# Fitting a nanobody to an S4 domain protein

The site on this target, an RNA-binding S4 domain-containing protein from an unclassified Catenovulum, mixes hydrophobic side chains with acidic and other polar groups. How can a nanobody cover the greasy surface while satisfying the polar groups it shields from water?

Target: MNIIVIKQQPIELYKLLKLEALVYGGGEAKMVIADGLVKLNGRTETQKRKKILAGDIIEFNGESFQVELAPDTELTADDLAEVERIKQLRQIEPAEPTTQTAKKPKRRPIQF

Starting nanobody: QVQLVESGGGVVQPGRSLRLSCAASGSISNIFKMGWYRQAPGKQRELVASIIIRSGRTNYADSVKGRFTISRDNSKNTMYLQMNSLKPEDTAVYYCYANTPGYGGGRRGEGKDYWGQGTQVTVSS

A model of the two together, with the target as the first chain:
């Protein structure tokens, strides 16, 4: 299990992949997310701007990454409010039927 | 088409050090992860250390933490394993390993694993 230490939350998924150098740039980040190659908390995530919080687990290229907040991080009031809103949405949002999570990517898979 | 060539194995006394090298060639720009595995006689091959190339993140087996260090020289396309405070239980064939990602192609898109031929490390008094 790899540890990603963040100094700010929430953080968008594609920015996290880029900042952590798991991809070469934002274009690759957006493509691998859209193509369904990234899991968030055990589920395929295709929204590049998905908000990531401490405690989340990201899976990519056969590696797992646990997100942790740096011990001395001071979040802004706006960020704290957004984190709490996201936690509340996650708490009351049931596991959706498969209709929303089964979207096909718009783009062809990346060729290597 | 990644070729991996190990070097630096040998016979050493307990408490001594060795440095293994792995030179990578071919289509190396797509390598995501490199590492070292080892296999002792009668045992399964096990991970020793790995490094995610783009990020520099490392992982170590518990048995080698604090004694072994994986590193890479990007200018030479060479990965190293510095092995300090060697013990008889470190005796094994050490294999260089590399993985390329399997982008594209639905659920069957998987990366490729590449292995070196192995180099023997023997720690004996």
């Amino acid at each position: 299990m790899n540890i990603i230490v963040i100094k700010q939350q929430p953080i968008e998924l594609y920015k996290l992949l880029k900042l952590e150098a798991l991809v070469y740039g934002g274009g690759e980040a957006k493509m691998v997310i859209a193509d369904g190659l990234v899991k968030l908390n055990g589920r395929t995530e295709t929204q590049k701007r998905k908000k990531i919080l401490a405690g989340d687990i990201i899976e990519f290229n056969g590696e797992s990454f646990q997100v942790e907040l740096a011990p001395d991080t001071e979040l802004t009031a706006d960020d704290l409010a957004e984190v709490e809103r996201i936690k509340q949405l996650r708490q009351i949002e049931p596991a959706e039927p498969t209709t929303q999570t089964a979207k096909k990517p718009k783009r062809r898979p990346i060729q290597f | 088409q990644v070729q991996l060539v190990e070097s630096g194995g040998g016979v050493v006394q307990p408490g001594r050090s060795l440095r293994l090298s792995c030179a990578a060639s071919g289509s190396i720009s797509n390598i995501f992860k490199m590492g070292w595995y080892r296999q002792a006689p009668g045992k399964q091959r096990e991970l020793v250390a790995s490094i995610i190339i783009r990020s520099g993140r490392t992982n170590y087996a518990d048995s080698v933490k604090g004694r072994f260090t994986i590193s890479r020289d990007n200018s030479k396309n060479t990965m190293y394993l510095q092995m300090n405070s060697l013990k008889p239980e470190d005796t094994a064939v050490y294999y260089c390993y590399a993985n390329t990602p399997g982008y594209g192609g639905g659920r069957r898109g998987e990366g490729k694993d590449y292995w070196g031929q192995g180099t023997q490390v023997t720690v004996s008094s």

Every structure and outcome here is a computed prediction, untested in the laboratory. Numbering is sequential along each chain, and CDR1 to CDR3 are the nanobody's binding loops. Each round mutates the best design so far and is compared with it; only improvements are kept.

## Round 1: arginine 54 to tyrosine

Problem: What if this CDR2 residue trades charge for a ring?

Solution: Binding is predicted to be much weaker. Arg54 lies against the target's Val23 and Tyr24, while the variant has no reliable placement. A rigid ring may fit poorly where a flexible chain rests.

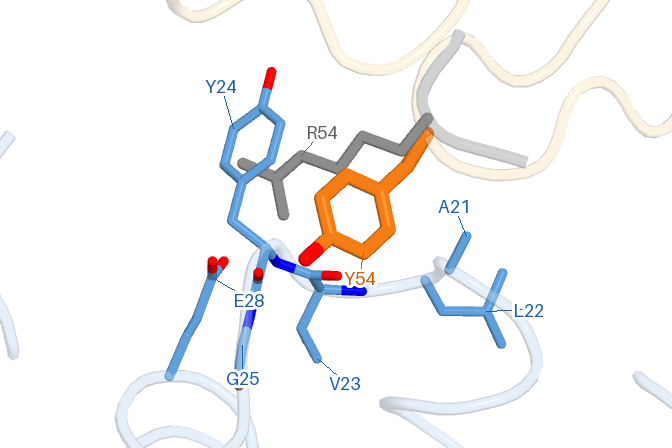
Arginine 54 to tyrosine, overlaid on the earlier pose near Val23 and Tyr24, with the old side chain gray, the new orange and target residues blue. Each close-up shows one of several predicted models, with close polar atoms joined by dashes; only those that persist from model to model count as bonds in the text.

## Round 2: tyrosine 103 to phenylalanine

Problem: What happens when this CDR3 ring loses its hydroxyl?

Solution: The mutation is predicted to be damaging. Tyr103 contacts the target's Val32, Leu37 and Phe60 and hydrogen-bonds to Glu28. The variant's pose is uncertain, suggesting that the hydroxyl helps anchor the ring.

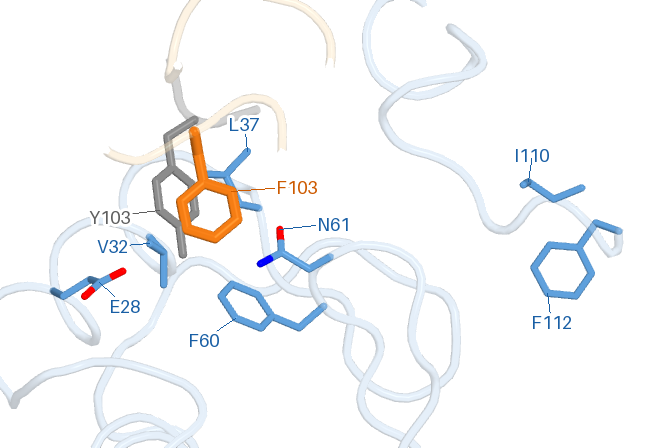
Tyrosine 103 to phenylalanine, near Glu28, Val32, Leu37 and Phe60.

## Round 3: lysine 33 to arginine, arginine 57 to isoleucine

Problem: How do these CDR1 and CDR2 mutations fare together?

Solution: A much weaker binder is expected. Lys33 forms a salt bridge with target Glu63; Arg57 forms one with Glu20 and hydrogen-bonds to Ile3's backbone. No dependable pose remains. Isoleucine cannot replace those bonds, though either mutation could be responsible.

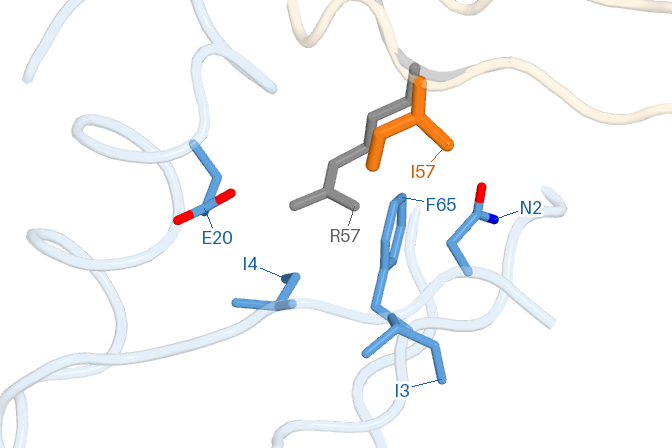
Arginine 57 to isoleucine, overlaid on the earlier pose near Ile3, Ile4 and Glu20.

## Round 4: tyrosine 103 to valine

Problem: How does a small hydrophobic residue fare here?

Solution: The variant is predicted to bind more weakly. Its placement is unresolved, and valine presumably lacks the reach to cover target Val32, Leu37 and Phe60. Like phenylalanine, it offers Glu28 no hydroxyl.

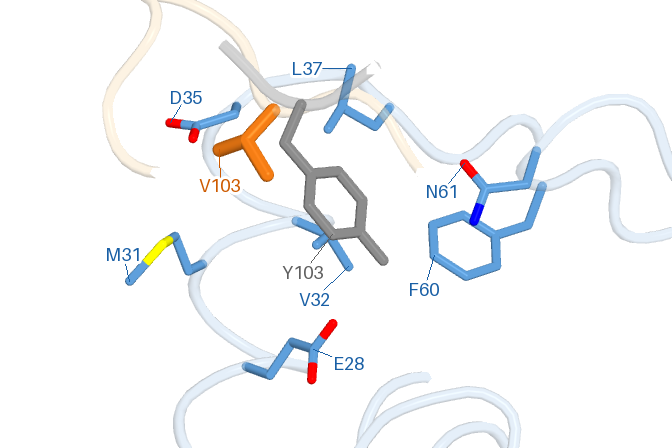
Tyrosine 103 to valine, near Glu28, Val32, Leu37 and Phe60.

## Round 5: arginine 54 to glycine, asparagine 59 to serine

Problem: What follows from shrinking both CDR2 residues?

Solution: The pair is predicted to be very damaging. Arg54 covers target Val23 and Tyr24, whereas Asn59 only grazes Met1. The variant cannot be placed reliably; losing arginine's surface is a plausible but unisolated cause.

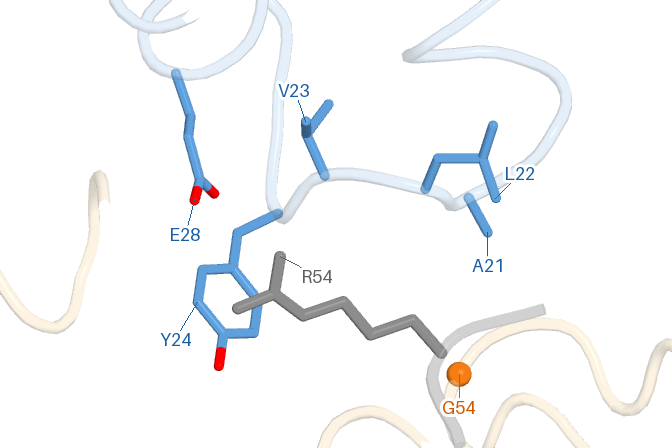
Arginine 54 to glycine, near Val23 and Tyr24.

## Round 6: serine 29 to arginine, proline 101 to leucine

Problem: What do longer side chains in CDR1 and CDR3 do?

Solution: The variant is predicted to bind more tightly, and both mutations are kept. Pro101 only brushes target Asn61, but Leu101 rests against it and Phe60. The nanobody's Asn99 and Thr100 backbone gain hydrogen bonds to Asn61, and its Phe32 reaches Glu63. Arg29 lacks serine's backbone bond to target Tyr24 and has no stable partner. Better CDR3 seating may explain the gain, although neither mutation is tried alone.

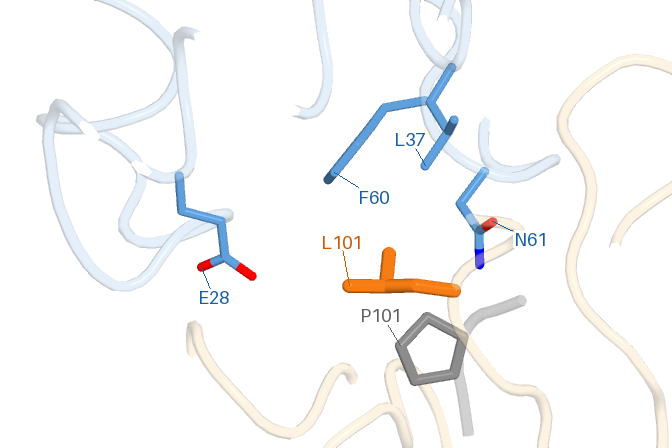
Proline 101 to leucine, near Phe60 and Asn61.

## Round 7: phenylalanine 32 to methionine, asparagine 99 to valine

Problem: What if CDR1 loses a ring and CDR3 an amide?

Solution: Much weaker binding is predicted. Phe32 lies across target Phe60, Asn61 and Glu63, and Asn99 hydrogen-bonds to Asn61. Losing either the flat ring or the polar partner might explain the variant's uncertain pose.

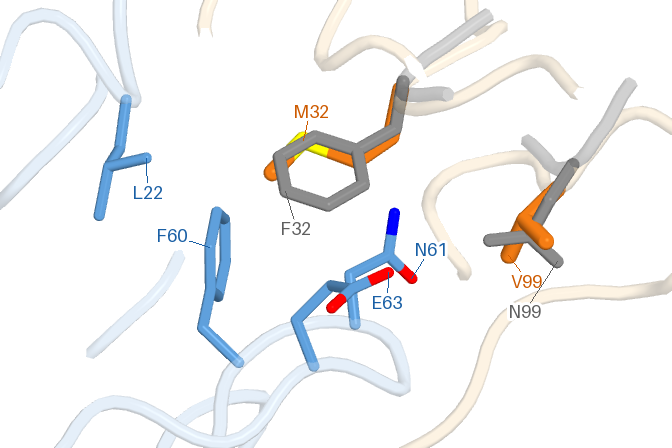
Phenylalanine 32 to methionine and asparagine 99 to valine, near Phe60, Asn61 and Glu63.

## Round 8: leucine 101 to phenylalanine, glycine 111 to serine

Problem: What if CDR3 gains a ring and a hydroxyl?

Solution: The pair is predicted to be advantageous and is carried forward. Phe101 extends leucine's contacts to target Val32 and Leu37, while Ser111 hydrogen-bonds to Asn61, which glycine only skims. The nanobody's Thr100 and Gly102 lose backbone bonds to Asn61, and its Tyr103 switches from Glu28 to Asp35. Broader hydrophobic coverage and the new bonds may together outweigh those losses.

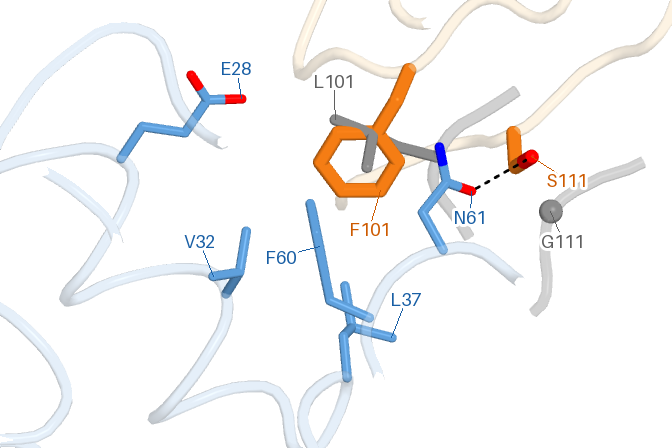
Leucine 101 to phenylalanine and glycine 111 to serine, near Val32, Leu37, Phe60 and Asn61.

## Round 9: glycine 109 to alanine

Problem: What does an added methyl do in CDR3?

Solution: This variant is expected to be a stronger binder and becomes the best design so far. Gly109 grazes target Asp35 and Leu37, and alanine only Leu37, so contacts do not explain the gain. Alanine may stiffen the loop.

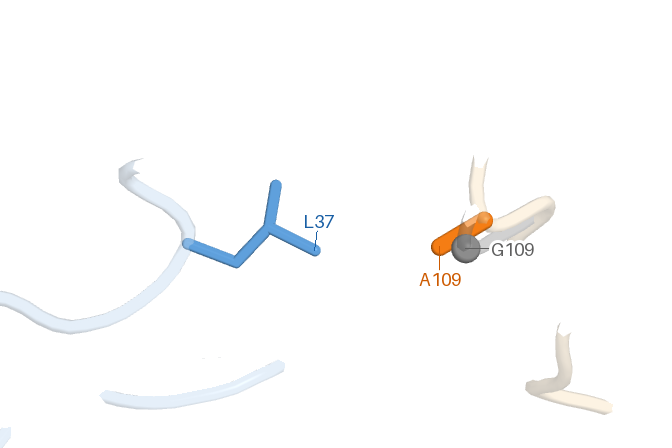
Glycine 109 to alanine, near Leu37.

## Round 10: serine 55 to tyrosine

Problem: How does a bulkier CDR2 residue fare?

Solution: It is predicted to bind much more weakly. Ser55 skims target Glu20 and Ala21; tyrosine contacts Ile4, Glu20, Leu22 and Phe65 and hydrogen-bonds to the Ile3 and Ile4 backbone. However, the nanobody's Arg57 loses its salt bridge to Glu20, and Asn59 its hydrogen bond to Asn2. The displaced interactions may be worth more than the added ones.

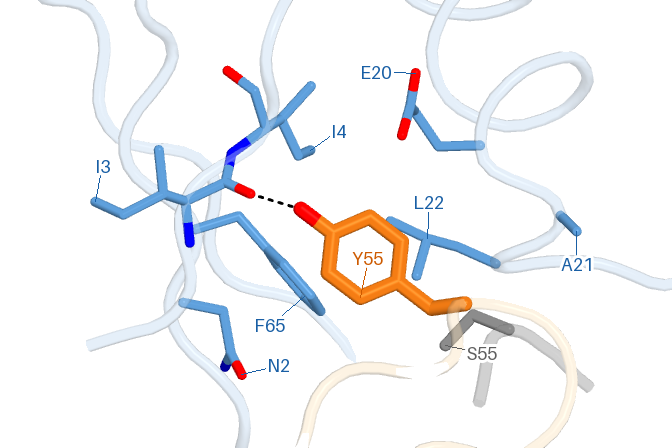
Serine 55 to tyrosine, near Ile3, Ile4, Glu20, Leu22 and Phe65.

## Round 11: serine 55 to valine, tyrosine 103 to isoleucine

Problem: What if branched hydrocarbons replace both hydroxyl-bearing residues?

Solution: The pair is predicted to be highly damaging. Ser55 has little contact, but Tyr103 now rests on target Met31 and Val32, hydrogen-bonding to Asp35 and Met31's backbone. Isoleucine's side chain cannot form these bonds, and the pose is unresolved, though valine may also contribute.

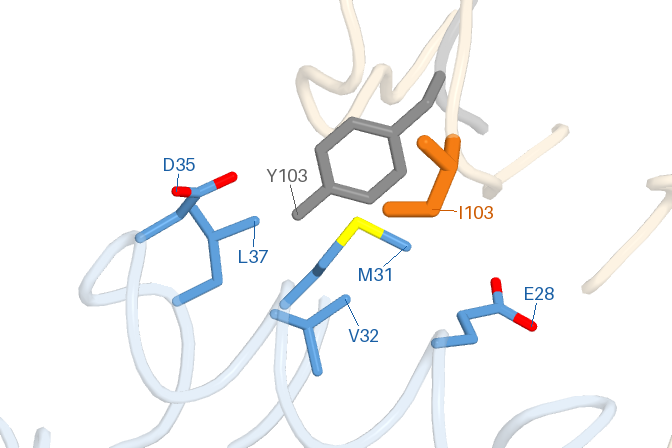
Tyrosine 103 to isoleucine, near Met31, Val32 and Asp35.

## Round 12: phenylalanine 32 to tyrosine, tyrosine 103 to leucine

Problem: What if CDR1 gains a hydroxyl while CDR3 loses one?

Solution: A far weaker binder is expected, with no trustworthy pose. Leucine cannot reproduce Tyr103's bond to target Asp35, and the added hydroxyl might crowd Phe32's place beside Phe60. The effects cannot be separated.

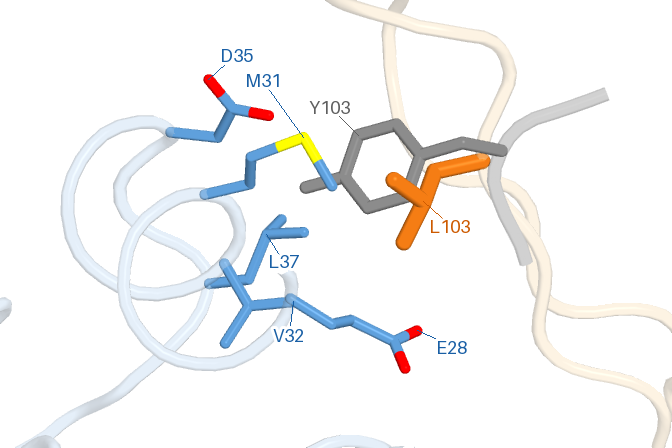
Tyrosine 103 to leucine, overlaid on the earlier pose near Met31, Val32 and Asp35.

## Round 13: arginine 29 to glutamate, serine 111 to glutamine

Problem: What follows a CDR1 charge reversal and a longer CDR3 residue?

Solution: The variant is predicted to bind far more weakly. Arg29 by now has a backbone bond to target Tyr24, which glutamate retains, but Gln111 loses serine's bond to Asn61. That loss, or added negative charge near an acidic site, could be responsible.

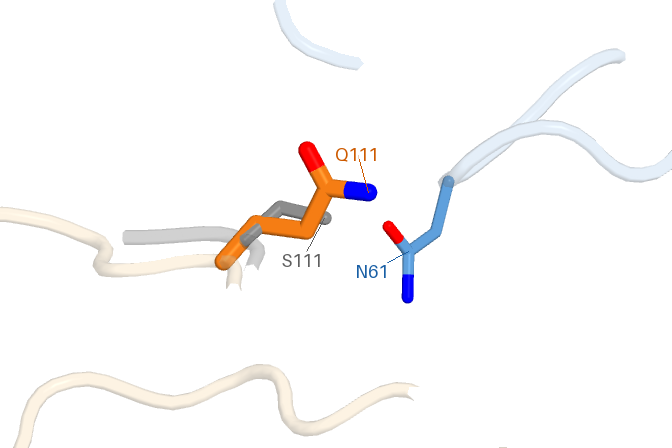
Serine 111 to glutamine, near Asn61.

## Round 14: isoleucine 52 to leucine, serine 111 to arginine

Problem: How do a CDR2 isomer and a new CDR3 charge fare?

Solution: Predicted binding is much weaker. Leu52 still meets target Glu63 and Phe65, and Arg111 still hydrogen-bonds to Asn61, so the contacts leave this result unexplained.

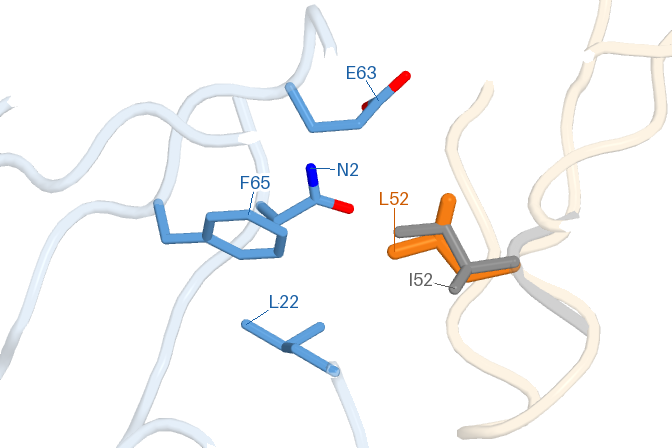
Isoleucine 52 to leucine, near Glu63 and Phe65.

## Round 15: tyrosine 103 to methionine, serine 111 to glutamate

Problem: What if CDR3 takes a thioether and an acid?

Solution: The combination is predicted to be very damaging. Tyr103 bonds to target Met31 and Asp35, and Ser111 to Asn61. Neither replacement has a donor hydroxyl, which may explain why no convincing pose emerges.

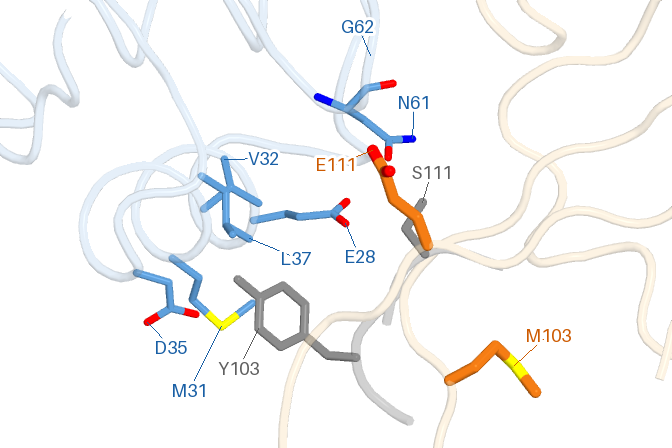
Tyrosine 103 to methionine and serine 111 to glutamate, overlaid on the earlier pose near Met31, Asp35 and Asn61.

## Round 16: phenylalanine 101 to tyrosine

Problem: What happens when this CDR3 ring gains a hydroxyl?

Solution: The variant is expected to be a much weaker binder. Both rings contact target Val32, Leu37, Phe60 and Asn61. Burying a hydroxyl without a partner may be the cost.

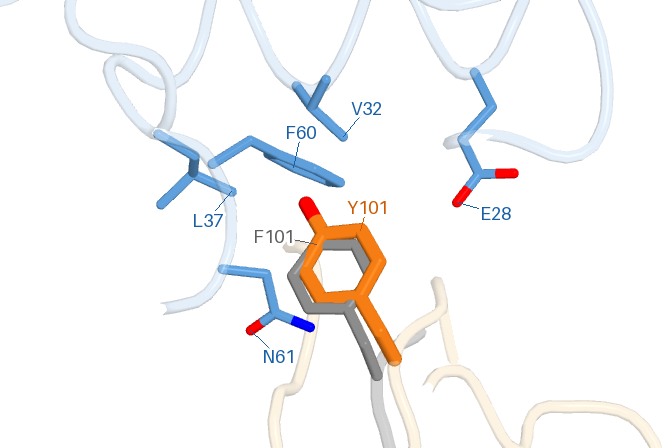
Phenylalanine 101 to tyrosine, near Val32, Leu37, Phe60 and Asn61.

## What this target wants

The best design overall comes from round 9 and carries Arg29, Phe101, Ala109 and Ser111. It is predicted to bind much more tightly than the starting nanobody, with moderate confidence in its interface.

Final nanobody: QVQLVESGGGVVQPGRSLRLSCAASGSIRNIFKMGWYRQAPGKQRELVASIIIRSGRTNYADSVKGRFTISRDNSKNTMYLQMNSLKPEDTAVYYCYANTFGYGGGRRAESKDYWGQGTQVTVSS

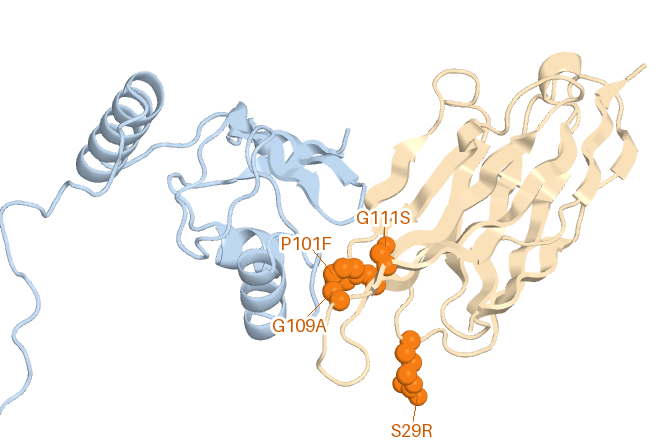
The final complex, with the target pale blue, the nanobody pale orange and side chains differing from the start as orange spheres.

The predictions favor a nonpolar ring at nanobody position 101, over the target's Val32, Leu37 and Phe60, and a ring with a hydroxyl at 103, reaching Met31 and Asp35. Alanine is preferred to glycine at 109, and the flexible Arg54 suits target Val23 and Tyr24.

Other preferences rest on paired mutations and are less certain. Nanobody Phe32 and Ile52 supply hydrophobic surface beside target Phe60 and Phe65, Asn99 and the small Ser111 hydrogen-bond to Asn61, and positively charged Lys33 and Arg57 pair with Glu63 and Glu20.

The predictions argue against a hydroxyl at 101, nonpolar replacements at 103, a ring at 54, long side chains at 111, and bulk at 55 that gains contacts at the expense of a salt bridge.